What makes a nanobody better against the periplasmic heavy metal sensor of Piscinibacter gummiphilus?

Target, periplasmic heavy metal sensor (possibly one domain of it): MALAVGLATGCSAWRHTPEQKMAHELQALQQAVPQHVTDPARAARLSEAIRGLDTDLTEFRREFTTMREDLRAANARPDVTRPELEQLIDGYDTRRKALRTRVLARHAEMIAATTADEWAALAKHERKALSAAME
Starting nanobody, 120 residues: QVQLQESGGGLVQAGGSLRLSCAASGSTFSILLMGWYRQAPGKEREFVAGILSNGITLYADSVKGRFTISRDNDTVYLQMNSLKPEDTAVYYCAADVESPAGGGVGYMYWGQGTQVTVSS

A model of the two together, with the target as the first chain:
Amino acid sequence: MALAVGLATGCSAWRHTPEQKMAHELQALQQAVPQHVTDPARAARLSEAIRGLDTDLTEFRREFTTMREDLRAANARPDVTRPELEQLIDGYDTRRKALRTRVLARHAEMIAATTADEWAALAKHERKALSAAME
Amino acid sequence: QVQLQESGGGLVQAGGSLRLSCAASGSTFSILLMGWYRQAPGKEREFVAGILSNGITLYADSVKGRFTISRDNDTVYLQMNSLKPEDTAVYYCAADVESPAGGGVGYMYWGQGTQVTVSS
């Protein structure tokens, strides 16, 4: 059965992977919006910023995983050179910095859409999602 | 730990201007965003303006076009023009500081607040 196969391969991973933990906290953040932010226009702005953050962090995780795979493959080659490794690392660093700028902008959008008390109640979910993204 | 020192509040007539300043100090820290909130009597403390570490600014809709935030190193300024009685509030400097462990957003730190009163 397709369900049984999915459970056998992913049960432990989906509960504990950085991607799954990240997604859980972003979902919790989205679900908490109507519980804390009563103004419909501000709630809509906040939910849109959270969706953008979700997209940005998902891209970051994919690029981080790709970088690790690329470095492992390059380093396993007996003919790899230092300039070759440095170029690979520099390329990922440039993309990571650009992604970090987008994430910071999303963070600021969420702060701007909330009162201090509203954000204090929500901020833990963002912190946990960002922490998971860096695992 | 970050310490925030505000200055520049006071009493001003409607239509007038004030300039608030906030200096951040303390041991090792990395500030991701500095900005201003305000709290009028009986109201929630609301976001006013902020400036990110990369220079991007953001403003509440109620102050766009009238207030300008700027930054010089670890000091942030809020130029408030065309002041209205509804701008009357305690203004708080806020700093969003990266966690000492690194790798993520940190925690919000607050100044003691400075009173702005706009009379009719």
């Amino acid at each position: 059965m397709a369900l049984a196969v999915g459970l056998a391969t992913g049960c432990s991973a989906w509960r504990h992977t950085p991607e799954q933990k990240m997604a859980h906290e972003l979902q919790a953040l989205q679900q908490a919006v109507p519980q804390h932010v009563t103004d419909p226009a501000r709630a809509a702005r906040l939910s849109e910023a959270i969706r953008g953050l979700d997209t940005d962090l998902t891209e970051f995780r994919r690029e981080f995983t790709t970088m690790r795979e690329d470095l492992r493959a390059a380093n396993a080659r007996p003919d790899v050179t230092r300039p070759e490794l440095e170029q690979l690392i520099d390329g990922y660093d440039t993309r990571r910095k650009a992604l970090r700028t987008r994430v910071l902008a999303r963070h600021a959008e969420m702060i701007a859409a909330t009162t201090a008390d509203e954000w204090a109640a929500l901020a833990k979910h963002e912190r946990k999602a960002l922490s998971a993204a860096m695992e | 730990q970050v310490q925030l020192q505000e200055s520049g509040g006071g009493l001003v007539q409607a239509g007038g201007s004030l300039r608030l300043s906030c200096a951040a100090s303390g041991s090792t820290f990395s500030i991701l965003l500095m900005g201003w909130y305000r709290q009028a009597p009986g109201k929630e403390r609301e976001f006013v303006a902020g400036i990110l570490s990369n220079g991007i600014t953001l403003y509440a809709d109620s102050v766009k076009g009238r207030f300008t935030i700027s930054r010089d190193n670890d000091t942030v300024y809020l130029q408030m023009n065309s002041l209205k009685p509804e701008d009357t509030a305690v203004y708080y400097c806020a700093a969003d500081v990266e966690s000492p462990a690194g790798g993520g957003v940190g925690y919000m730190y607050w100044g003691q607040g400075t009173q702005v009163t706009v009379s009719s």

Residues are numbered sequentially along each chain as shown, not by an antibody scheme. No binding was measured: a structure prediction model supplied the poses, and the effect of each sequence change was inferred from its score for the interface.

The site on the target is mostly helical. One helix offers Leu104, His107, Ala108, Ile111 and Ala112, a largely greasy strip with a histidine in it. Arg127 and Leu130 come from another helix, and a loop with Thr115 leads to Ala116. In the starting model, the nanobody's CDR1 and CDR2 set Leu33, Leu52 and Leu58 against Ala108, with Leu52 also reaching Leu104. From CDR3, Asp96 hydrogen-bonds to His107, Val105 sits against His107, Arg127 and Leu130, and Tyr107 lies on Arg127. The framework helps too: Phe47 covers Ile111 and Ala112, Tyr37, Arg45 and Trp110 meet Ala116, and Glu44 hydrogen-bonds to Thr115. Each trial below is compared with the parent, meaning the best design so far.

Trial 1 makes two substitutions in the starting design, leucine 32 to phenylalanine in CDR1 and glycine 104 to phenylalanine in CDR3. The pair is far inferior by the score, so the parent stays. Beforehand, binder Leu32 only grazes target Leu104 and Gly104 has no steady partner. Afterwards the model cannot place the binder with confidence, so there are no new contacts to interpret. Two bulky rings arriving together may be hard to fit, but this trial can't say which one hurts.

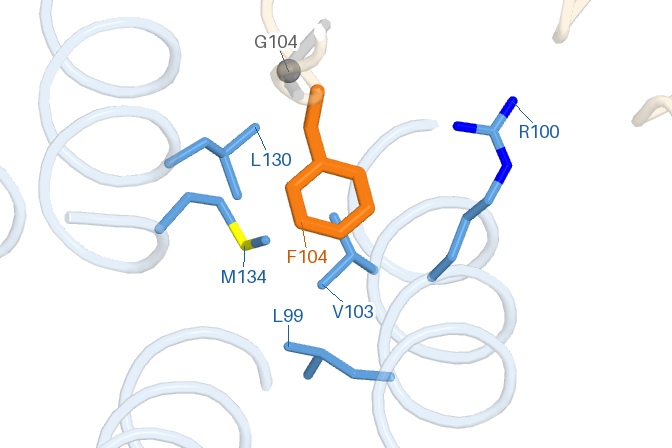
Glycine 104 to phenylalanine, with the old residue in gray, the new side chain in orange and target residues Leu99, Arg100, Val103, Leu130 and Met134 in blue. Only one of the repeated predictions is pictured each time, with dashes for its possible hydrogen bonds; the discussion ignores those that don't recur across predictions.

Trial 2 combines isoleucine 56 to arginine in CDR2 with valine 105 to alanine in CDR3. This version is superior by the score, and both substitutions carry forward into the new parent. Ile56 has no steady contact before, whereas Arg56 forms a salt bridge with the target's Glu109. Ala105 keeps only Arg127 of the three residues Val105 touched, while Tyr107 gains a hydrogen bond to Arg127 and Asp96 now also rests on Ile111. The new pairing of opposite charges is a likely contributor, though the two changes were not tested apart.

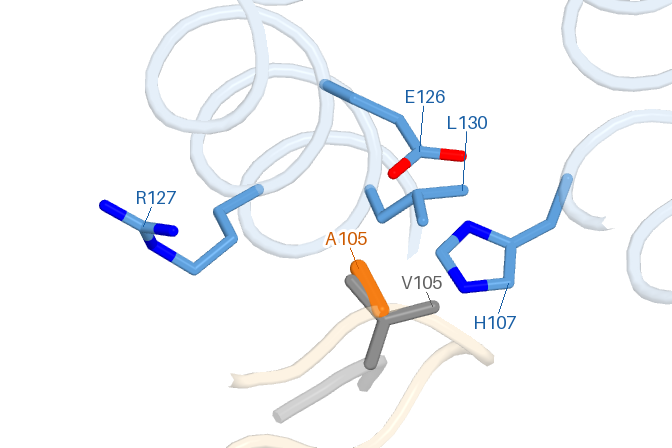
Valine 105 to alanine, drawn with target residues His107, Glu126, Arg127 and Leu130.

Trial 3 takes asparagine 54 to proline in CDR2 and tyrosine 107 to tryptophan in CDR3. The result is far inferior by the score, and the parent stays. Asn54 merely brushes the target's Thr101, but Tyr107 both hydrogen-bonds to Arg127 and lies against it. The variant has no reliable pose, so the contacts cannot show whether the rigid proline, the larger ring or the two together cause the loss.

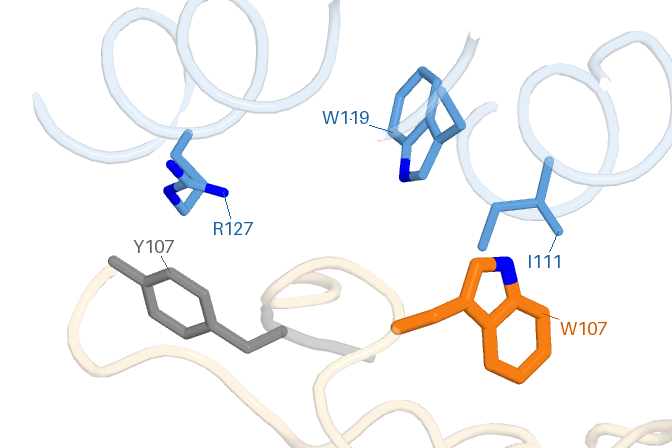
Tyrosine 107 to tryptophan, laid onto the earlier design's pose, with target residues Ile111, Trp119 and Arg127.

Trial 4 pairs glycine 103 to aspartate with alanine 105 to proline, both in CDR3. It is level with the parent by the score, so neither is adopted. Gly103 has only light contact with the target, and Asp103 settles against Ser131. Residue 105 moves from Arg127 to His107 as proline, while Asp96 loses its contact with Ile111. Gains and losses may simply offset each other here.

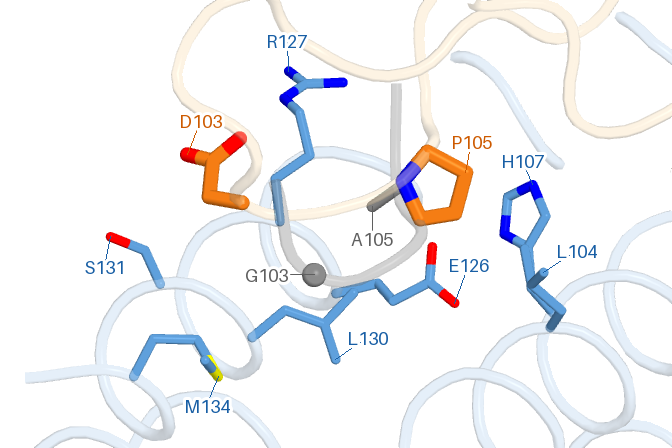
Glycine 103 to aspartate and alanine 105 to proline, with target residues Leu104, His107, Glu126, Arg127, Leu130, Ser131 and Met134.

Trial 5 joins leucine 33 to glycine in CDR1 with tyrosine 107 to asparagine in CDR3. By the score it is far inferior, and the parent is kept. Leu33 covers the target's Ala108 and Tyr107 engages Arg127; glycine has no side chain to do the first job, and asparagine has no ring for the second. No confident pose emerges, so the blame cannot be divided from this trial alone.

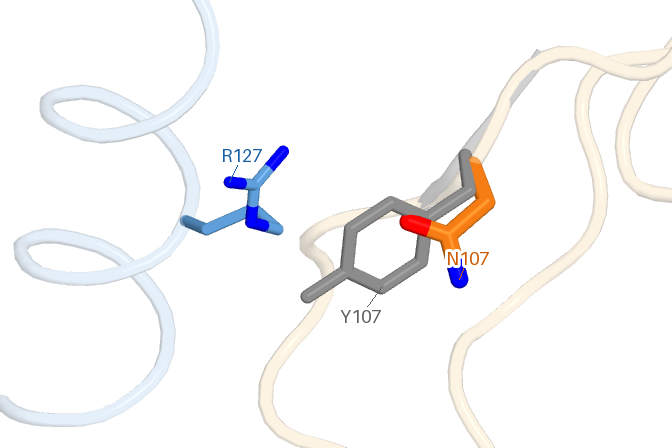
Tyrosine 107 to asparagine, laid onto the earlier design's pose, with target residue Arg127.

Trial 6 tests leucine 32 to phenylalanine by itself. It is far inferior by the score, and leucine remains. In the parent, Leu32 rests on the target's Leu104. Phe32 touches Leu104, His107 and Ala108, yet Leu33 loses Ala108 and Tyr107 loses Arg127 altogether. The larger ring probably gains its contacts at its neighbors' expense.

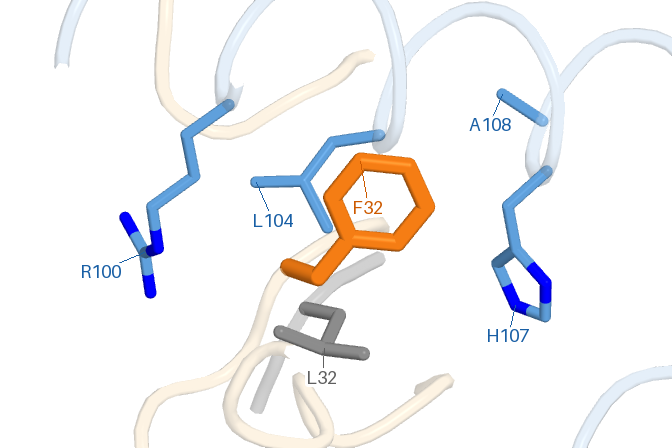
Leucine 32 to phenylalanine, with target residues Arg100, Leu104, His107 and Ala108.

Trial 7 changes glycine 103 to leucine. This one is level with the parent by the score, so glycine stays. The new side chain exchanges Gly103's faint touches for real packing on the target's Leu130 and Met134. That greasy contact looks sensible, but it brings no predicted benefit, and the contacts don't explain why.

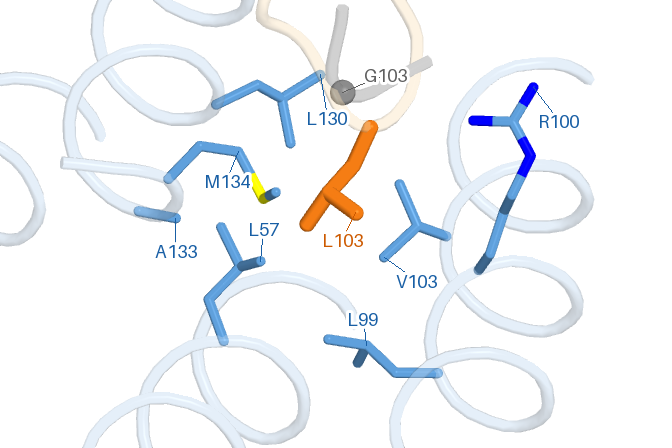
Glycine 103 to leucine, with target residues Leu57, Leu99, Arg100, Val103, Leu130, Ala133 and Met134.

Trial 8 changes glycine 106 to glutamine, also in CDR3. It is inferior by the score, and the parent stands. Gly106 lies lightly near His107 and Arg127. Gln106 reaches toward those two plus Glu126 and Leu130 but holds none of them firmly, and Tyr107 lets go of Arg127. A polar chain that finds no firm partner probably adds little at this spot.

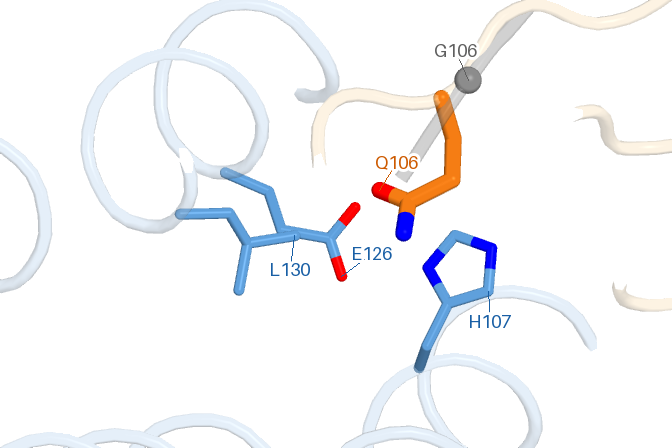
Glycine 106 to glutamine, with target residues His107, Glu126 and Leu130.

Trial 9 puts glutamate at the same position, glycine 106 to glutamate. By the score it is far inferior, so the parent is unchanged. Glu106 has no steady contact with the target, and even the light touches of glycine are gone. A charged side chain left without a partner is a plausible reason for the loss.

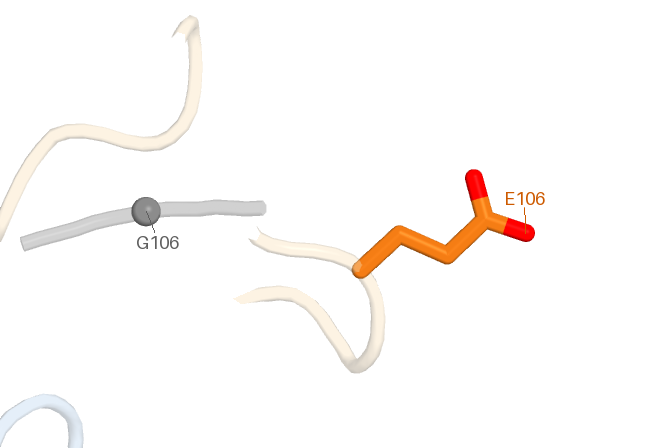
Glycine 106 to glutamate, with the old binder laid onto the new pose and no target residue close enough to be drawn.

Trial 10 swaps leucine 58 for isoleucine in CDR2. It is level with the parent by the score, and leucine is retained. Contact shifts from the target's Ala108 to Ala112, and Tyr107 gives up its hydrogen bond to Arg127. Since both side chains are greasy and similar in size, near equivalence is unsurprising.

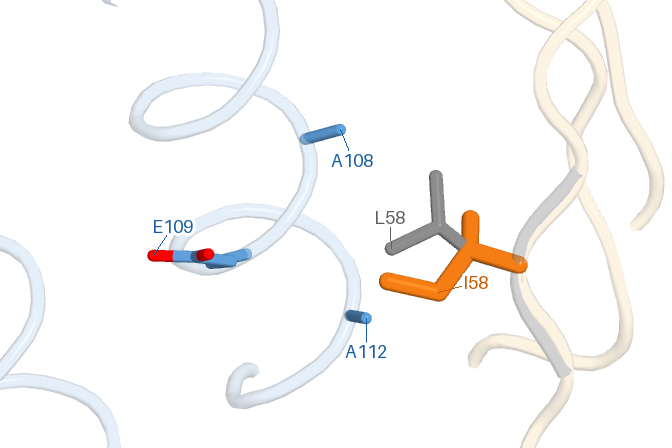
Leucine 58 to isoleucine, with target residues Ala108, Glu109 and Ala112.

Trial 11 returns to position 106, glycine to leucine. The variant is inferior by the score and is not adopted. Leu106 does pack against the target's His107, but Asp96 loses Ile111 and Tyr107 loses its hydrogen bond to Arg127. The new contact apparently doesn't repay what is disturbed around it.

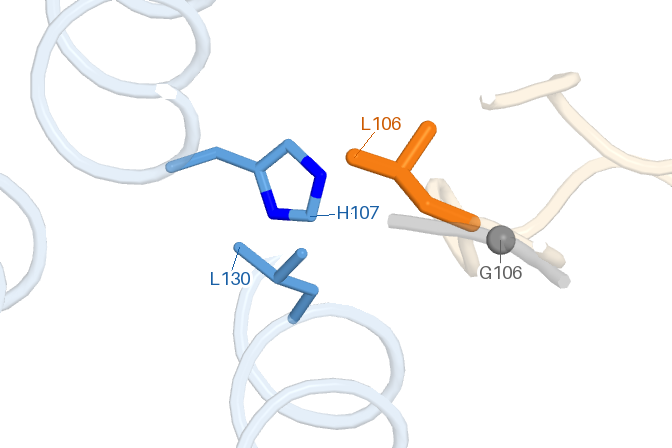
Glycine 106 to leucine, with target residues His107 and Leu130.

Trial 12 makes two serines, from leucine 58 in CDR2 and glycine 104 in CDR3. Together they are far inferior by the score, and the parent holds. Leu58's packing on Ala108 fades to a graze, and the hydrogen bond from the backbone of Gly104 to His107 disappears. Asp96 also leaves Ile111 and Tyr107 leaves Arg127, although Leu33 picks up Ile111. Small, polar serine is a poor stand-in for leucine against alanines, but the trial doesn't separate that from the change at 104.

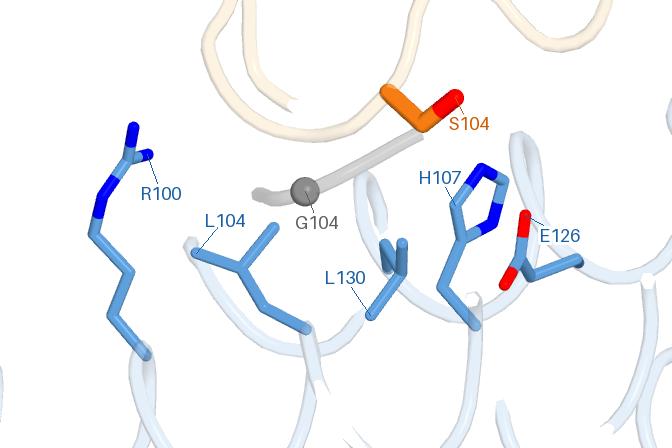
Glycine 104 to serine, with target residues Arg100, Leu104, His107, Glu126 and Leu130.

Trial 13 takes glycine 104 to aspartate alone. It is far inferior by the score, so glycine stays. The backbone hydrogen bond to His107 is lost, Asp104 finds no steady partner, and contacts of Asp96 with Ile111 and Tyr107 with Arg127 weaken or vanish. Adding a side chain here probably disturbs the loop that presents that backbone.

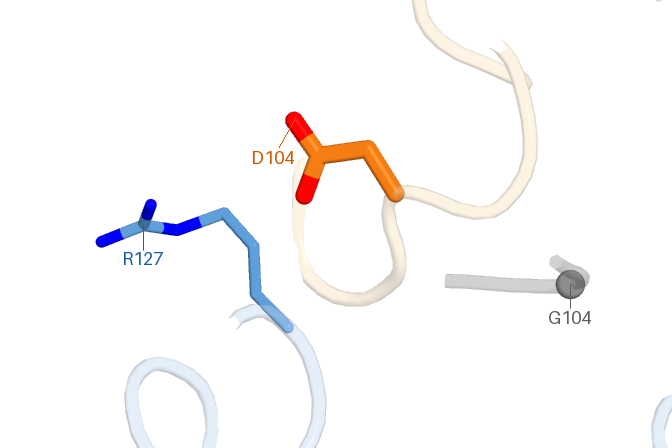
Glycine 104 to aspartate, with the old binder laid onto the new pose and target residue Arg127.

Trial 14 changes glycine 106 to aspartate. It is far inferior by the score, and the parent remains. On paper the contacts look attractive: Asp106 forms a salt bridge with the target's Arg127, and the binder's Asp61 forms another with Arg45. Tyr107, however, loses Arg127 entirely. That loss alone may not account for so large a drop, and the contacts leave it unexplained.

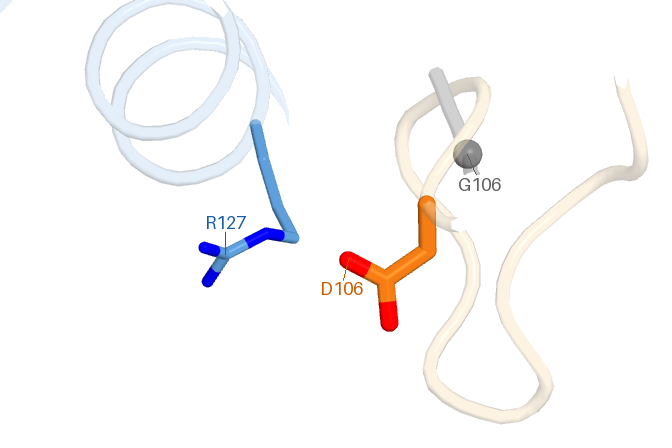
Glycine 106 to aspartate, with target residue Arg127.

Trial 15 examines tyrosine 107 to asparagine without any partner. The outcome is level with the parent by the score, so tyrosine is kept. Asn107 has no steady contact, while Leu58 gains Glu109 and Asp61 gains a salt bridge with Arg45, which may compensate. Set beside trial 5, this suggests that losing Leu33, alone or in combination, lies behind that earlier failure.

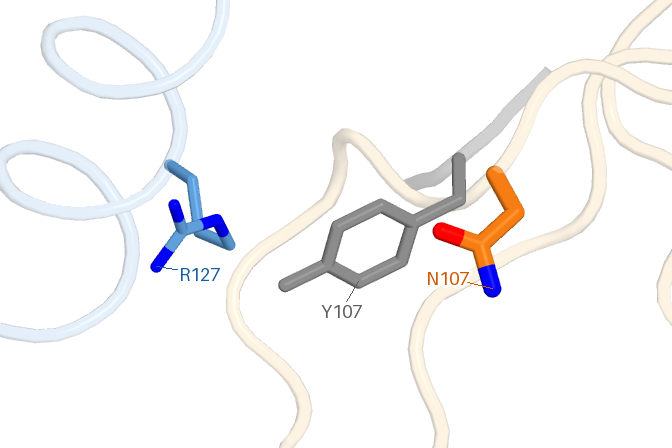
Tyrosine 107 to asparagine, with target residue Arg127.

Trial 16 places phenylalanine at position 106 instead of glycine. It is superior by the score and becomes the new parent. Phe106 packs on the target's Leu104 and His107, Leu58 adds Ala112, and Asp61 pairs with Arg45. Tyr107 drops Arg127 and Asp96 no longer packs on His107. A broad aromatic ring suits a patch made of a leucine and a histidine, which probably outweighs those losses.

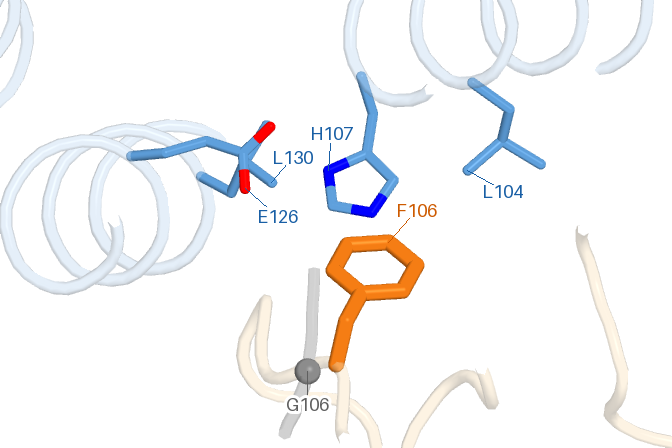
Glycine 106 to phenylalanine, with target residues Leu104, His107, Glu126 and Leu130.

The best design overall is therefore the start plus arginine 56, alanine 105 and phenylalanine 106, and it is far superior to the start by the score.

Final nanobody: QVQLQESGGGLVQAGGSLRLSCAASGSTFSILLMGWYRQAPGKEREFVAGILSNGRTLYADSVKGRFTISRDNDTVYLQMNSLKPEDTAVYYCAADVESPAGGGAFYMYWGQGTQVTVSS

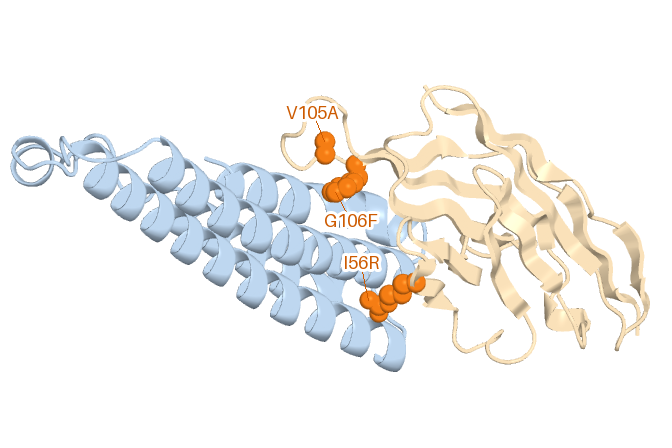
The whole final complex, with the target in pale blue, the binder in pale orange and the side chains that differ from the start as orange spheres.

So what does this target want from a binder? The predictions favor greasy, well-fitted side chains over the Leu104 to Ala112 strip. Leucine looks right at 32, where phenylalanine fails alone, and probably at 33. Position 58 accepts leucine or isoleucine; serine was tried only alongside another change. Arginine at 56 is a sensible match for Glu109, though its benefit was never separated from that of alanine 105.

In CDR3, position 106 favors phenylalanine. Leucine and glutamine do worse than glycine there, and the acids do worst, even when aspartate reaches Arg127. Keep glycine at 104: every replacement tried scores far worse, although only aspartate was tested alone. Position 103 is tolerant, and 107 can lose its tyrosine to asparagine at no predicted cost. Asp96 keeps its hydrogen bond to His107 in the final model and was never varied, so leaving it alone is the cautious choice. Above all, a new contact is no guarantee of a better score; check what its neighbors give up to make room for it.